# Substitutions in an antibody Fv against stage III sporulation protein AH

The target was stage III sporulation protein AH from Eubacteriales.

Target sequence: MWIFSTEPKGKSYEELIDFAASLCNEFMLVRRKKDNASENVKNLLKDLNEFIIEEKEQQSWPGTRIGGYALVYYFKLNDITKEIIKKYSEGLYSWIEPLLLQDLCFLKENREPWIINTAHEKFSFISNCSNDEIDKLTSISGIELEEI

Starting Fv, numbered sequentially along each chain: VH: EVQLQESGPSLVKPSQTLSLTCSVTGDLILTFQQSWIRKFPGNKLEYMGYIQPVPKTGYHPSLKSRISITRDTSKNQHYLQLSSVTTEDTATYYCANRGADYWGEGTLVTVSA VL: DIVLTQSPATLSVTPGDSVSLSCRASQSVDDYLHWYQQKSHESPRLLIKYADDLMSGIPSRFSGSGSGTDFTLSINSVETEDFGMYFCQQDYDEPVTFGGGTKLEIK

Here is the predicted structure of the unmutated complex.
Amino acid sequence: MWIFSTEPKGKSYEELIDFAASLCNEFMLVRRKKDNASENVKNLLKDLNEFIIEEKEQQSWPGTRIGGYALVYYFKLNDITKEIIKKYSEGLYSWIEPLLLQDLCFLKENREPWIINTAHEKFSFISNCSNDEIDKLTSISGIELEEI
Amino acid sequence: EVQLQESGPSLVKPSQTLSLTCSVTGDLILTFQQSWIRKFPGNKLEYMGYIQPVPKTGYHPSLKSRISITRDTSKNQHYLQLSSVTTEDTATYYCANRGADYWGEGTLVTVSA
Amino acid sequence: DIVLTQSPATLSVTPGDSVSLSCRASQSVDDYLHWYQQKSHESPRLLIKYADDLMSGIPSRFSGSGSGTDFTLSINSVETEDFGMYFCQQDYDEPVTFGGGTKLEIK
């Protein structure tokens, strides 16, 4: 597994999203606060609405466990949704309520996590990855990874 | 399941370095980040700091000049070092994962001449 | 540093009473406010995450509310096993800080 030693921001974030879209077929976002009335979240969900694969109440998601339930959205990752992900944020750790939904994660087939992002702790890592994927990631300017 | 256990000396002399070990078993994702917390006499808690696997740390500012949190991933252990201790460092020391839903049993450390 | 002020410092009650414990932050912590119980000779136990999210295995008589700067832990019908210390903690901003604690004791 590999950890991000710096936050992907700006161009590095955009290139990371493009690379994730070439490897993964889904992404997920978490809504812990169902009464979140943020205009930004409303617009985000409106833009993503036709790409929702599933909405599930869950007590956990990659890297996080809670006692009650959060609403987890699973979205199709494609050439359209990757641009929506870039539109709403300039960095990986900005995916935090109330301004956005929480903990943007990228998923391979069968929802195997590839990027696990605990945004408010500023902690993200890559799992289920090949050395070739890491080599390609580290070629992106501003992406810094350390093996764990 | 996740298990954490503190170990180290229970008595340390003033001006010495307090050194504790946290041994961790269980879910790797939930245990990637570890914290040290202490409870003073009088039931006050202090969050001392945390460590991420790439040794990126965050320390309480009041401790920054004398604290070091390190890890050994091959042993699944995390270490606390607190230098130049005084009797005011007498406390029960806990390790916990950063989400703080798993805690060690705690170890009382007394700083006394 | 974000200071968390807990009140009252001590709350003396009879089993069966309902109680509320207050935690006030010196600045907004959004909902990044968590509650812990610590009984004598035990480690702290996470009761509530994100102000109002009751952890699995915690009795339903415990509940939390609030956001921003004012937070409350409520216990409906206190049981004898509930006596001990209660702490709030924020991780909205570094350094992570705890409140001073409320002691819940038998009257």

All structures and outcomes described here were predicted by computer, and none was measured in an experiment.

## Trial 1: Heavy-chain P53S and R98K, light-chain D53S

Heavy-chain P53, in CDR-H2, rested against target I3, F123 and I148. Heavy-chain R98, in CDR-H3, hydrogen-bonded to the backbone of target E121, and light-chain D53, in CDR-L2, to that of target G67 and G68. Together, P53S, R98K and D53S were predicted to weaken binding greatly relative to the starting design, which remained the parent sequence.

The variant could not be placed reliably on the target. Serine offers less nonpolar surface than proline, and the other replacements change hydrogen-bond geometry, but no single substitution could be blamed.

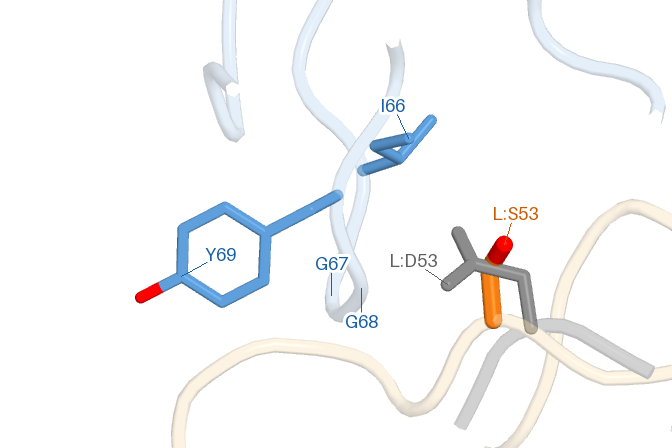
Light-chain D53S near target I66, G67, G68 and Y69, with the old side chain gray, the new one orange and target residues blue. Dashes in these pictures mark polar contacts in a single prediction; the text follows the consensus of the predictions, so the two can differ.

## Trial 2: Light-chain D30Y

Light-chain D30, in CDR-L1, only grazed target loop residues E97 and P98. Edited by D30Y, the binder was expected to bind more strongly, and this variant became the parent sequence.

The tyrosine packed against both residues. Light-chain Y32 also gained hydrogen bonds to target R32 and Q102, and the backbone of light-chain Y50 gained one to target K33, while light-chain M55 lost its packing on target I66. The substitution probably helped by removing a negative charge near E97 and supplying a broad ring to lie against the proline.

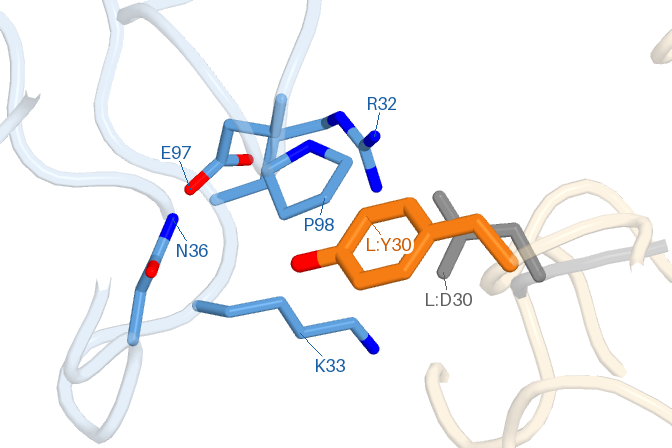
Light-chain D30Y with target R32, K33, N36, E97 and P98.

## Trial 3: Heavy-chain R98N, light-chain Y50K and M55R

Heavy-chain R98 still held target E121. In CDR-L2, light-chain Y50 lay against target R32 and I66, and light-chain M55 brushed target G67. Once R98N, Y50K and M55R were introduced, the Fv became a much weaker predicted binder, so the parent sequence was kept.

No dependable bound structure emerged. Lysine in place of Y50 would put positive charge near target R32 and K33, and asparagine lacks the reach and charge of arginine. Either could have contributed.

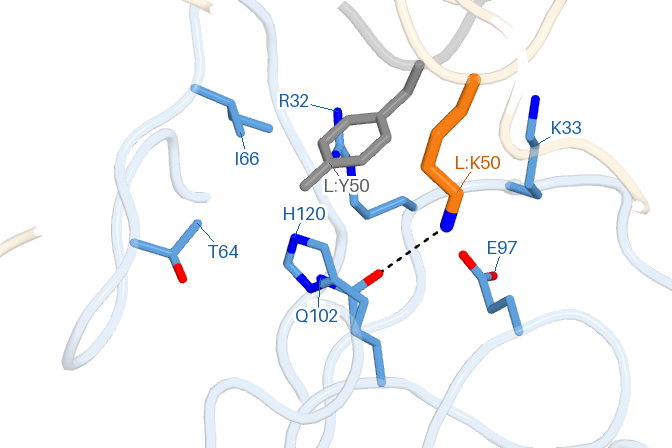
Light-chain Y50K among target residues including R32, K33 and I66.

## Trial 4: Heavy-chain T31L

Heavy-chain T31, in CDR-H1, had no consistent contact with the target. T31L was computed to be unfavorable for binding, and the parent sequence stood.

The leucine reached target F125, and heavy-chain L30 settled against target I148. However, heavy-chain L28 and F32 left target M1, and heavy-chain I29 left F125. Leucine suits an aromatic partner, but here the loop apparently traded away more than it gained.

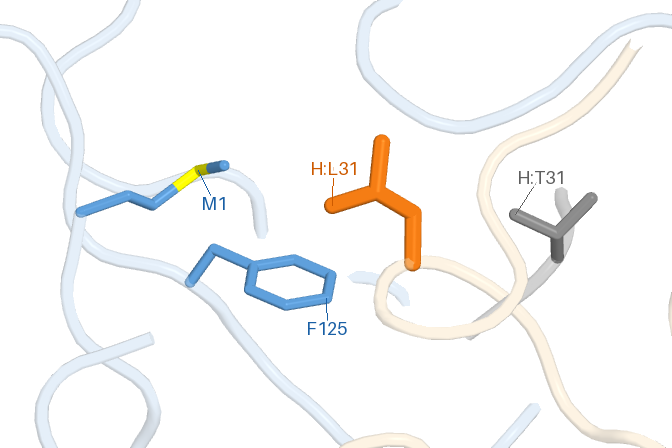
Heavy-chain T31L near target M1 and F125, with the old binder laid onto the new pose.

## Trial 5: Heavy-chain T31L and V54T, light-chain Y92K

Heavy-chain V54, in CDR-H2, touched target I3, S5 and E146. Neither heavy-chain T31 nor light-chain Y92, in CDR-L3, engaged the target steadily. Introduced into the parent sequence, T31L, V54T and Y92K produced a predicted gain in binding, and all three were carried forward.

Heavy-chain L31 met target F125, with the same CDR-H1 gains and losses as in trial 4. Heavy-chain T54 packed only on target I3, and light-chain K92 made no lasting contact. Since T31L alone had been unfavorable, the gain seemed to need one or both of its companions. Threonine keeps the shape of valine while adding polarity, which might suit a partly exposed site, but the contacts did not explain the improvement.

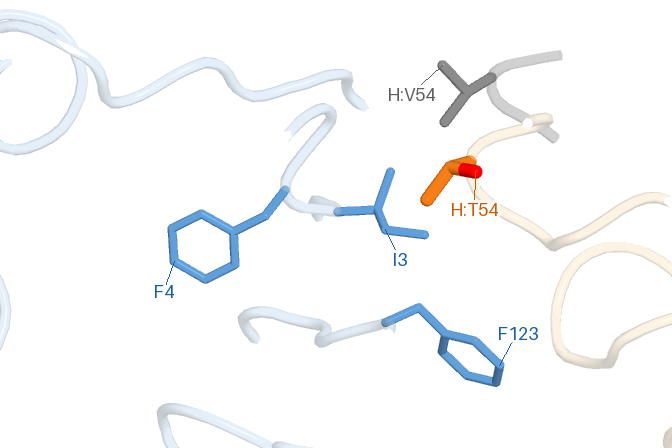
Heavy-chain V54T near target I3, F4 and F123, with the old binder laid onto the new pose.

## Trial 6: Heavy-chain Q52Y

Heavy-chain Q52, in CDR-H2, now hydrogen-bonded to the backbone of target E121. The binder carrying Q52Y fell far short of the parent sequence in modelled binding and was set aside.

Tyrosine retained that hydrogen bond and added packing on target F123, so the contacts gave no reason for the loss. The rigid ring may have fitted less comfortably than a flexible glutamine.

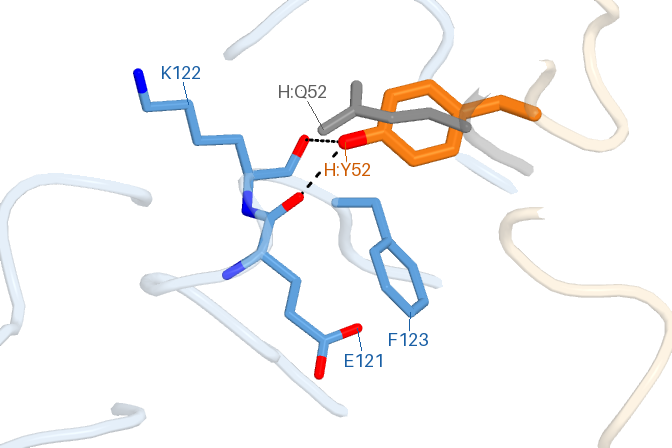
Heavy-chain Q52Y beside target E121, K122 and F123.

## Trial 7: Light-chain E94D

Light-chain E94, in CDR-L3, had no stable partner on the target. E94D, which shortened the side chain while keeping its charge, worsened predicted binding sharply and was not adopted.

The aspartate made only glancing contact with target K122. Meanwhile, heavy-chain P53 moved from target F123 to I3, and heavy-chain L30 lost target I148. This suggested a shift in how the heavy chain sat, although why so small a substitution would cause it was unclear.

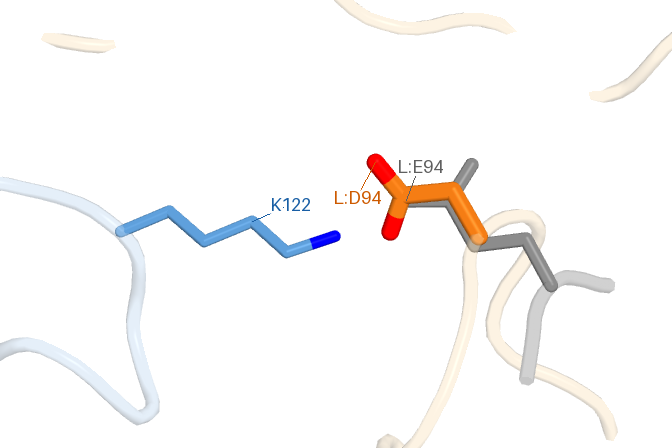
Light-chain E94D near target K122.

## Trial 8: Heavy-chain Q33I

In the parent sequence, heavy-chain Q33, in CDR-H1, only skimmed target E121. With Q33I, the Fv was expected to bind much less strongly, and the parent sequence was retained.

Isoleucine packed on target F123, and heavy-chain F32 gained target M1, F123 and F125. In exchange, heavy-chain L30 left target I148, heavy-chain L31 left F125, and heavy-chain Q52 lost its hydrogen bond to target E121. The branched, nonpolar side chain apparently favored a different arrangement whose added packing did not repay these losses.

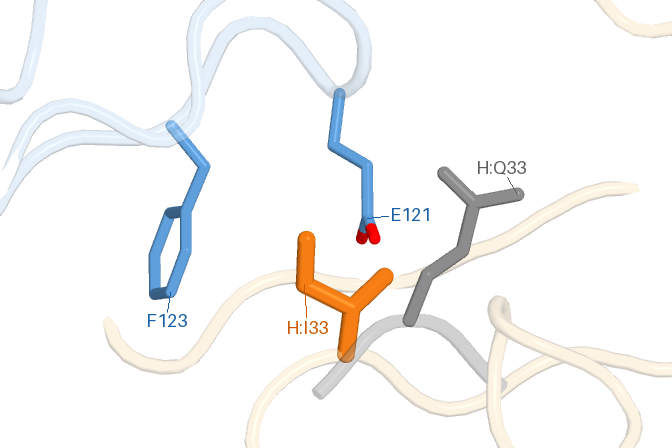
Heavy-chain Q33I beside target E121 and F123.

## Trial 9: Heavy-chain L31A and P53K, light-chain Y32R

Heavy-chain L31 covered target F125, and heavy-chain P53 lay on target F123 and F125. Light-chain Y32, in CDR-L1, now hydrogen-bonded to the backbone of target E97. Once L31A, P53K and Y32R were made, the Fv became a far weaker binder in the prediction, and none was kept.

Its position on the target was uncertain. Alanine would shrink the nonpolar contact, lysine would bring charge onto the phenylalanines, and arginine would sit near target R32. These plausible costs could not be separated.

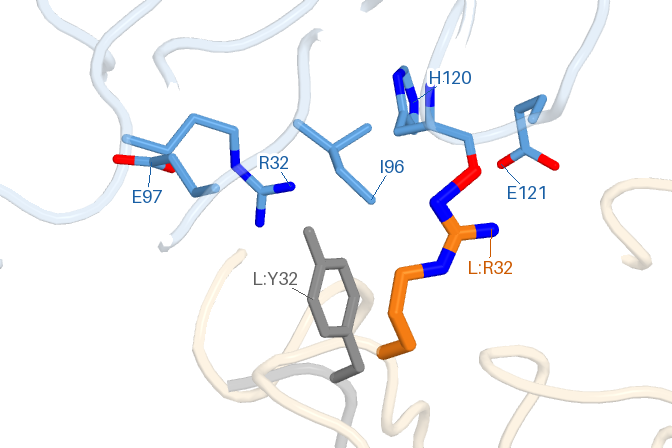
Light-chain Y32R with target R32, I96, E97, H120 and E121.

## Trial 10: Heavy-chain I29V, L30Q and L31T

Within heavy-chain CDR-H1, I29 had no steady contact, L30 leaned on target I148, and L31 on target F125. The combination of I29V, L30Q and L31T was computed to be strongly unfavorable, leaving the parent sequence unchanged.

The valine also found no partner, while the glutamine and threonine only brushed I148 and F125. Heavy-chain P53 gained target I3, and light-chain Y30 lost target E97. Polar replacements probably covered the hydrophobic surface less well. Threonine had served at heavy-chain position 31 earlier, however, so any cost there likely depended on the rest of the sequence.

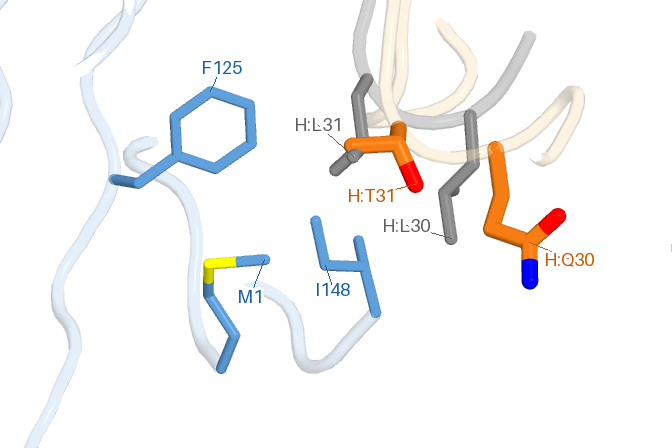
Heavy-chain L31T and L30Q near target M1, F125 and I148.

## Trial 11: Heavy-chain L30V, light-chain Y30R and D52W

Heavy-chain L30 contacted target I148, and light-chain Y30 lay across target K33, E97 and P98. Light-chain D52, in CDR-L2, formed a salt bridge with target K33. Introduced together, L30V, Y30R and D52W produced a large predicted loss in binding and were discarded.

No trustworthy complex was obtained. Removing an acid and adding an arginine near K33 probably spoiled the charge match, although the bulk of tryptophan or the shorter reach of valine may also have mattered.

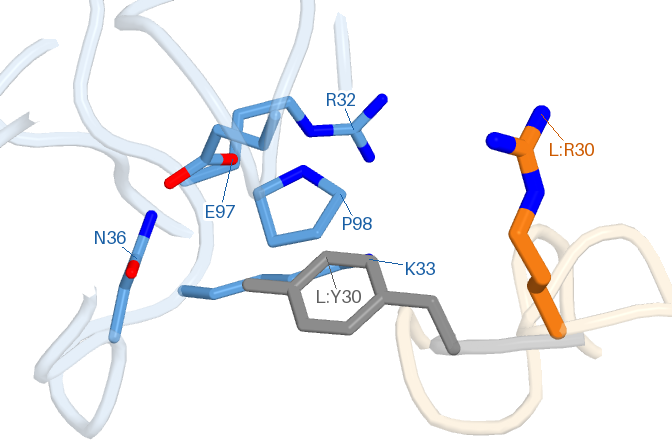
Light-chain Y30R with target R32, K33, N36, E97 and P98.

## Trial 12: Light-chain Y32F

Light-chain Y32 made its hydrogen bond to the backbone of target E97, and Y32F removed just its hydroxyl. This variant greatly underperformed the parent sequence in modelled binding and was dropped.

Phenylalanine only grazed target R32, E97 and H120, and light-chain Y30 lost its packing on E97. The hydroxyl therefore seemed to anchor CDR-L1 to this target loop in a way that the ring alone could not.

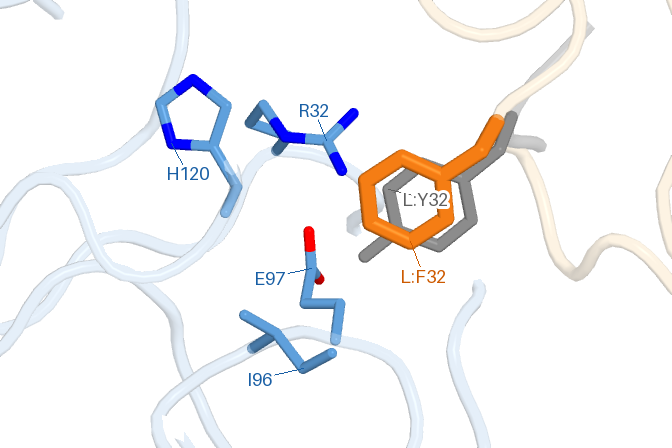
Light-chain Y32F with target R32, I96, E97 and H120.

## Trial 13: Heavy-chain P53F

Heavy-chain P53 sat against the target strand residues F123 and F125. P53F, which put an aromatic ring in its place, was predicted to worsen binding considerably, and the proline stayed.

The ring packed on target I3 and I148 instead. Heavy-chain F32 gained target M1 and I148, and heavy-chain Q33 hydrogen-bonded to target E121, but the contacts of heavy-chain L30, L31 and Q52 were lost, as in trial 8. Compact proline probably both fitted this surface and held CDR-H2 in shape.

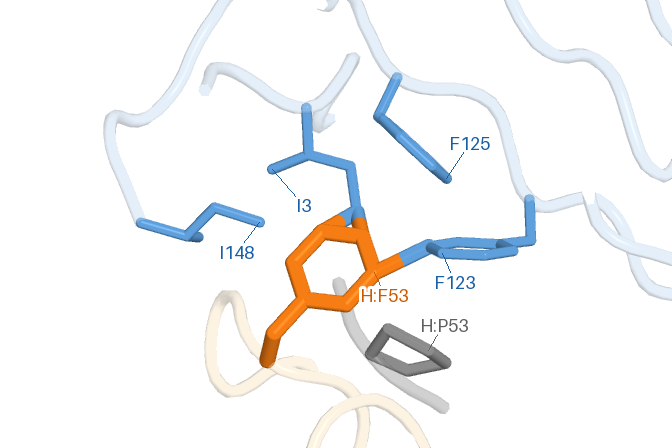
Heavy-chain P53F among target I3, F123, F125 and I148.

## Trial 14: Heavy-chain L31F, light-chain Y32Q and D52G

Heavy-chain L31 packed on target F125, light-chain Y32 bonded to the backbone of target E97, and light-chain D52 paired with target K33. Edited by L31F, Y32Q and D52G, the Fv was expected to bind far less strongly, so the parent sequence was kept.

The binding arrangement could not be predicted with confidence. Glycine cannot form a salt bridge, glutamine may not reproduce the tyrosine's hydrogen bond, and phenylalanine might crowd F125, but their shares of the loss were unknown.

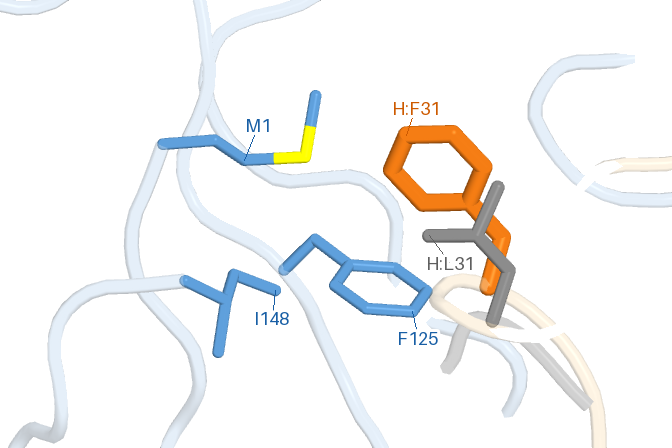
Heavy-chain L31F near target M1, F125 and I148.

## The best design and what the predictions favor

The best design came from trial 5 and carried heavy-chain T31L and V54T with light-chain D30Y and Y92K. Its interface was modelled with confidence, and it was predicted to bind far better than the starting Fv.

Final sequence: VH: EVQLQESGPSLVKPSQTLSLTCSVTGDLILLFQQSWIRKFPGNKLEYMGYIQPTPKTGYHPSLKSRISITRDTSKNQHYLQLSSVTTEDTATYYCANRGADYWGEGTLVTVSA VL: DIVLTQSPATLSVTPGDSVSLSCRASQSVYDYLHWYQQKSHESPRLLIKYADDLMSGIPSRFSGSGSGTDFTLSINSVETEDFGMYFCQQDKDEPVTFGGGTKLEIK

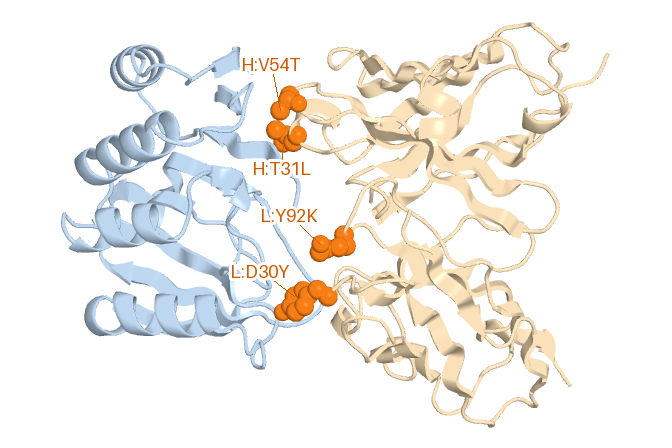
The whole final complex, with the target pale blue, the binder pale orange and the side chains that differ from the start as orange spheres.

On the target's hydrophobic surface, the predictions favor modestly sized heavy-chain residues: L30 on I148, P53 on F123 and F125, and T54 on I3. Heavy-chain L31 covers F125, but was favored only in combination with heavy-chain V54T and light-chain Y92K. Near target E121, they favor glutamine at heavy-chain positions 33 and 52, the latter bonding to the backbone.

On the target's loops, they favor light-chain tyrosines and acids. Light-chain Y30 packs on target K33, E97 and P98, and light-chain Y32 appears to need its hydroxyl for the E97 backbone. Light-chain Y50 lies against target R32, light-chain D31 and D52 complement the positive patch at R32 and K33, and light-chain D53 bonds to the backbone of target G67 and G68. The evidence for these last four is weaker, since none was changed alone.

The predictions argue against aromatic rings at heavy-chain positions 52 and 53, isoleucine at heavy-chain 33, and shortening light-chain E94. Less directly, they discourage removing acids or adding positive charge near target R32 and K33. Extra hydrophobic packing is best avoided where it displaces the contacts already in place.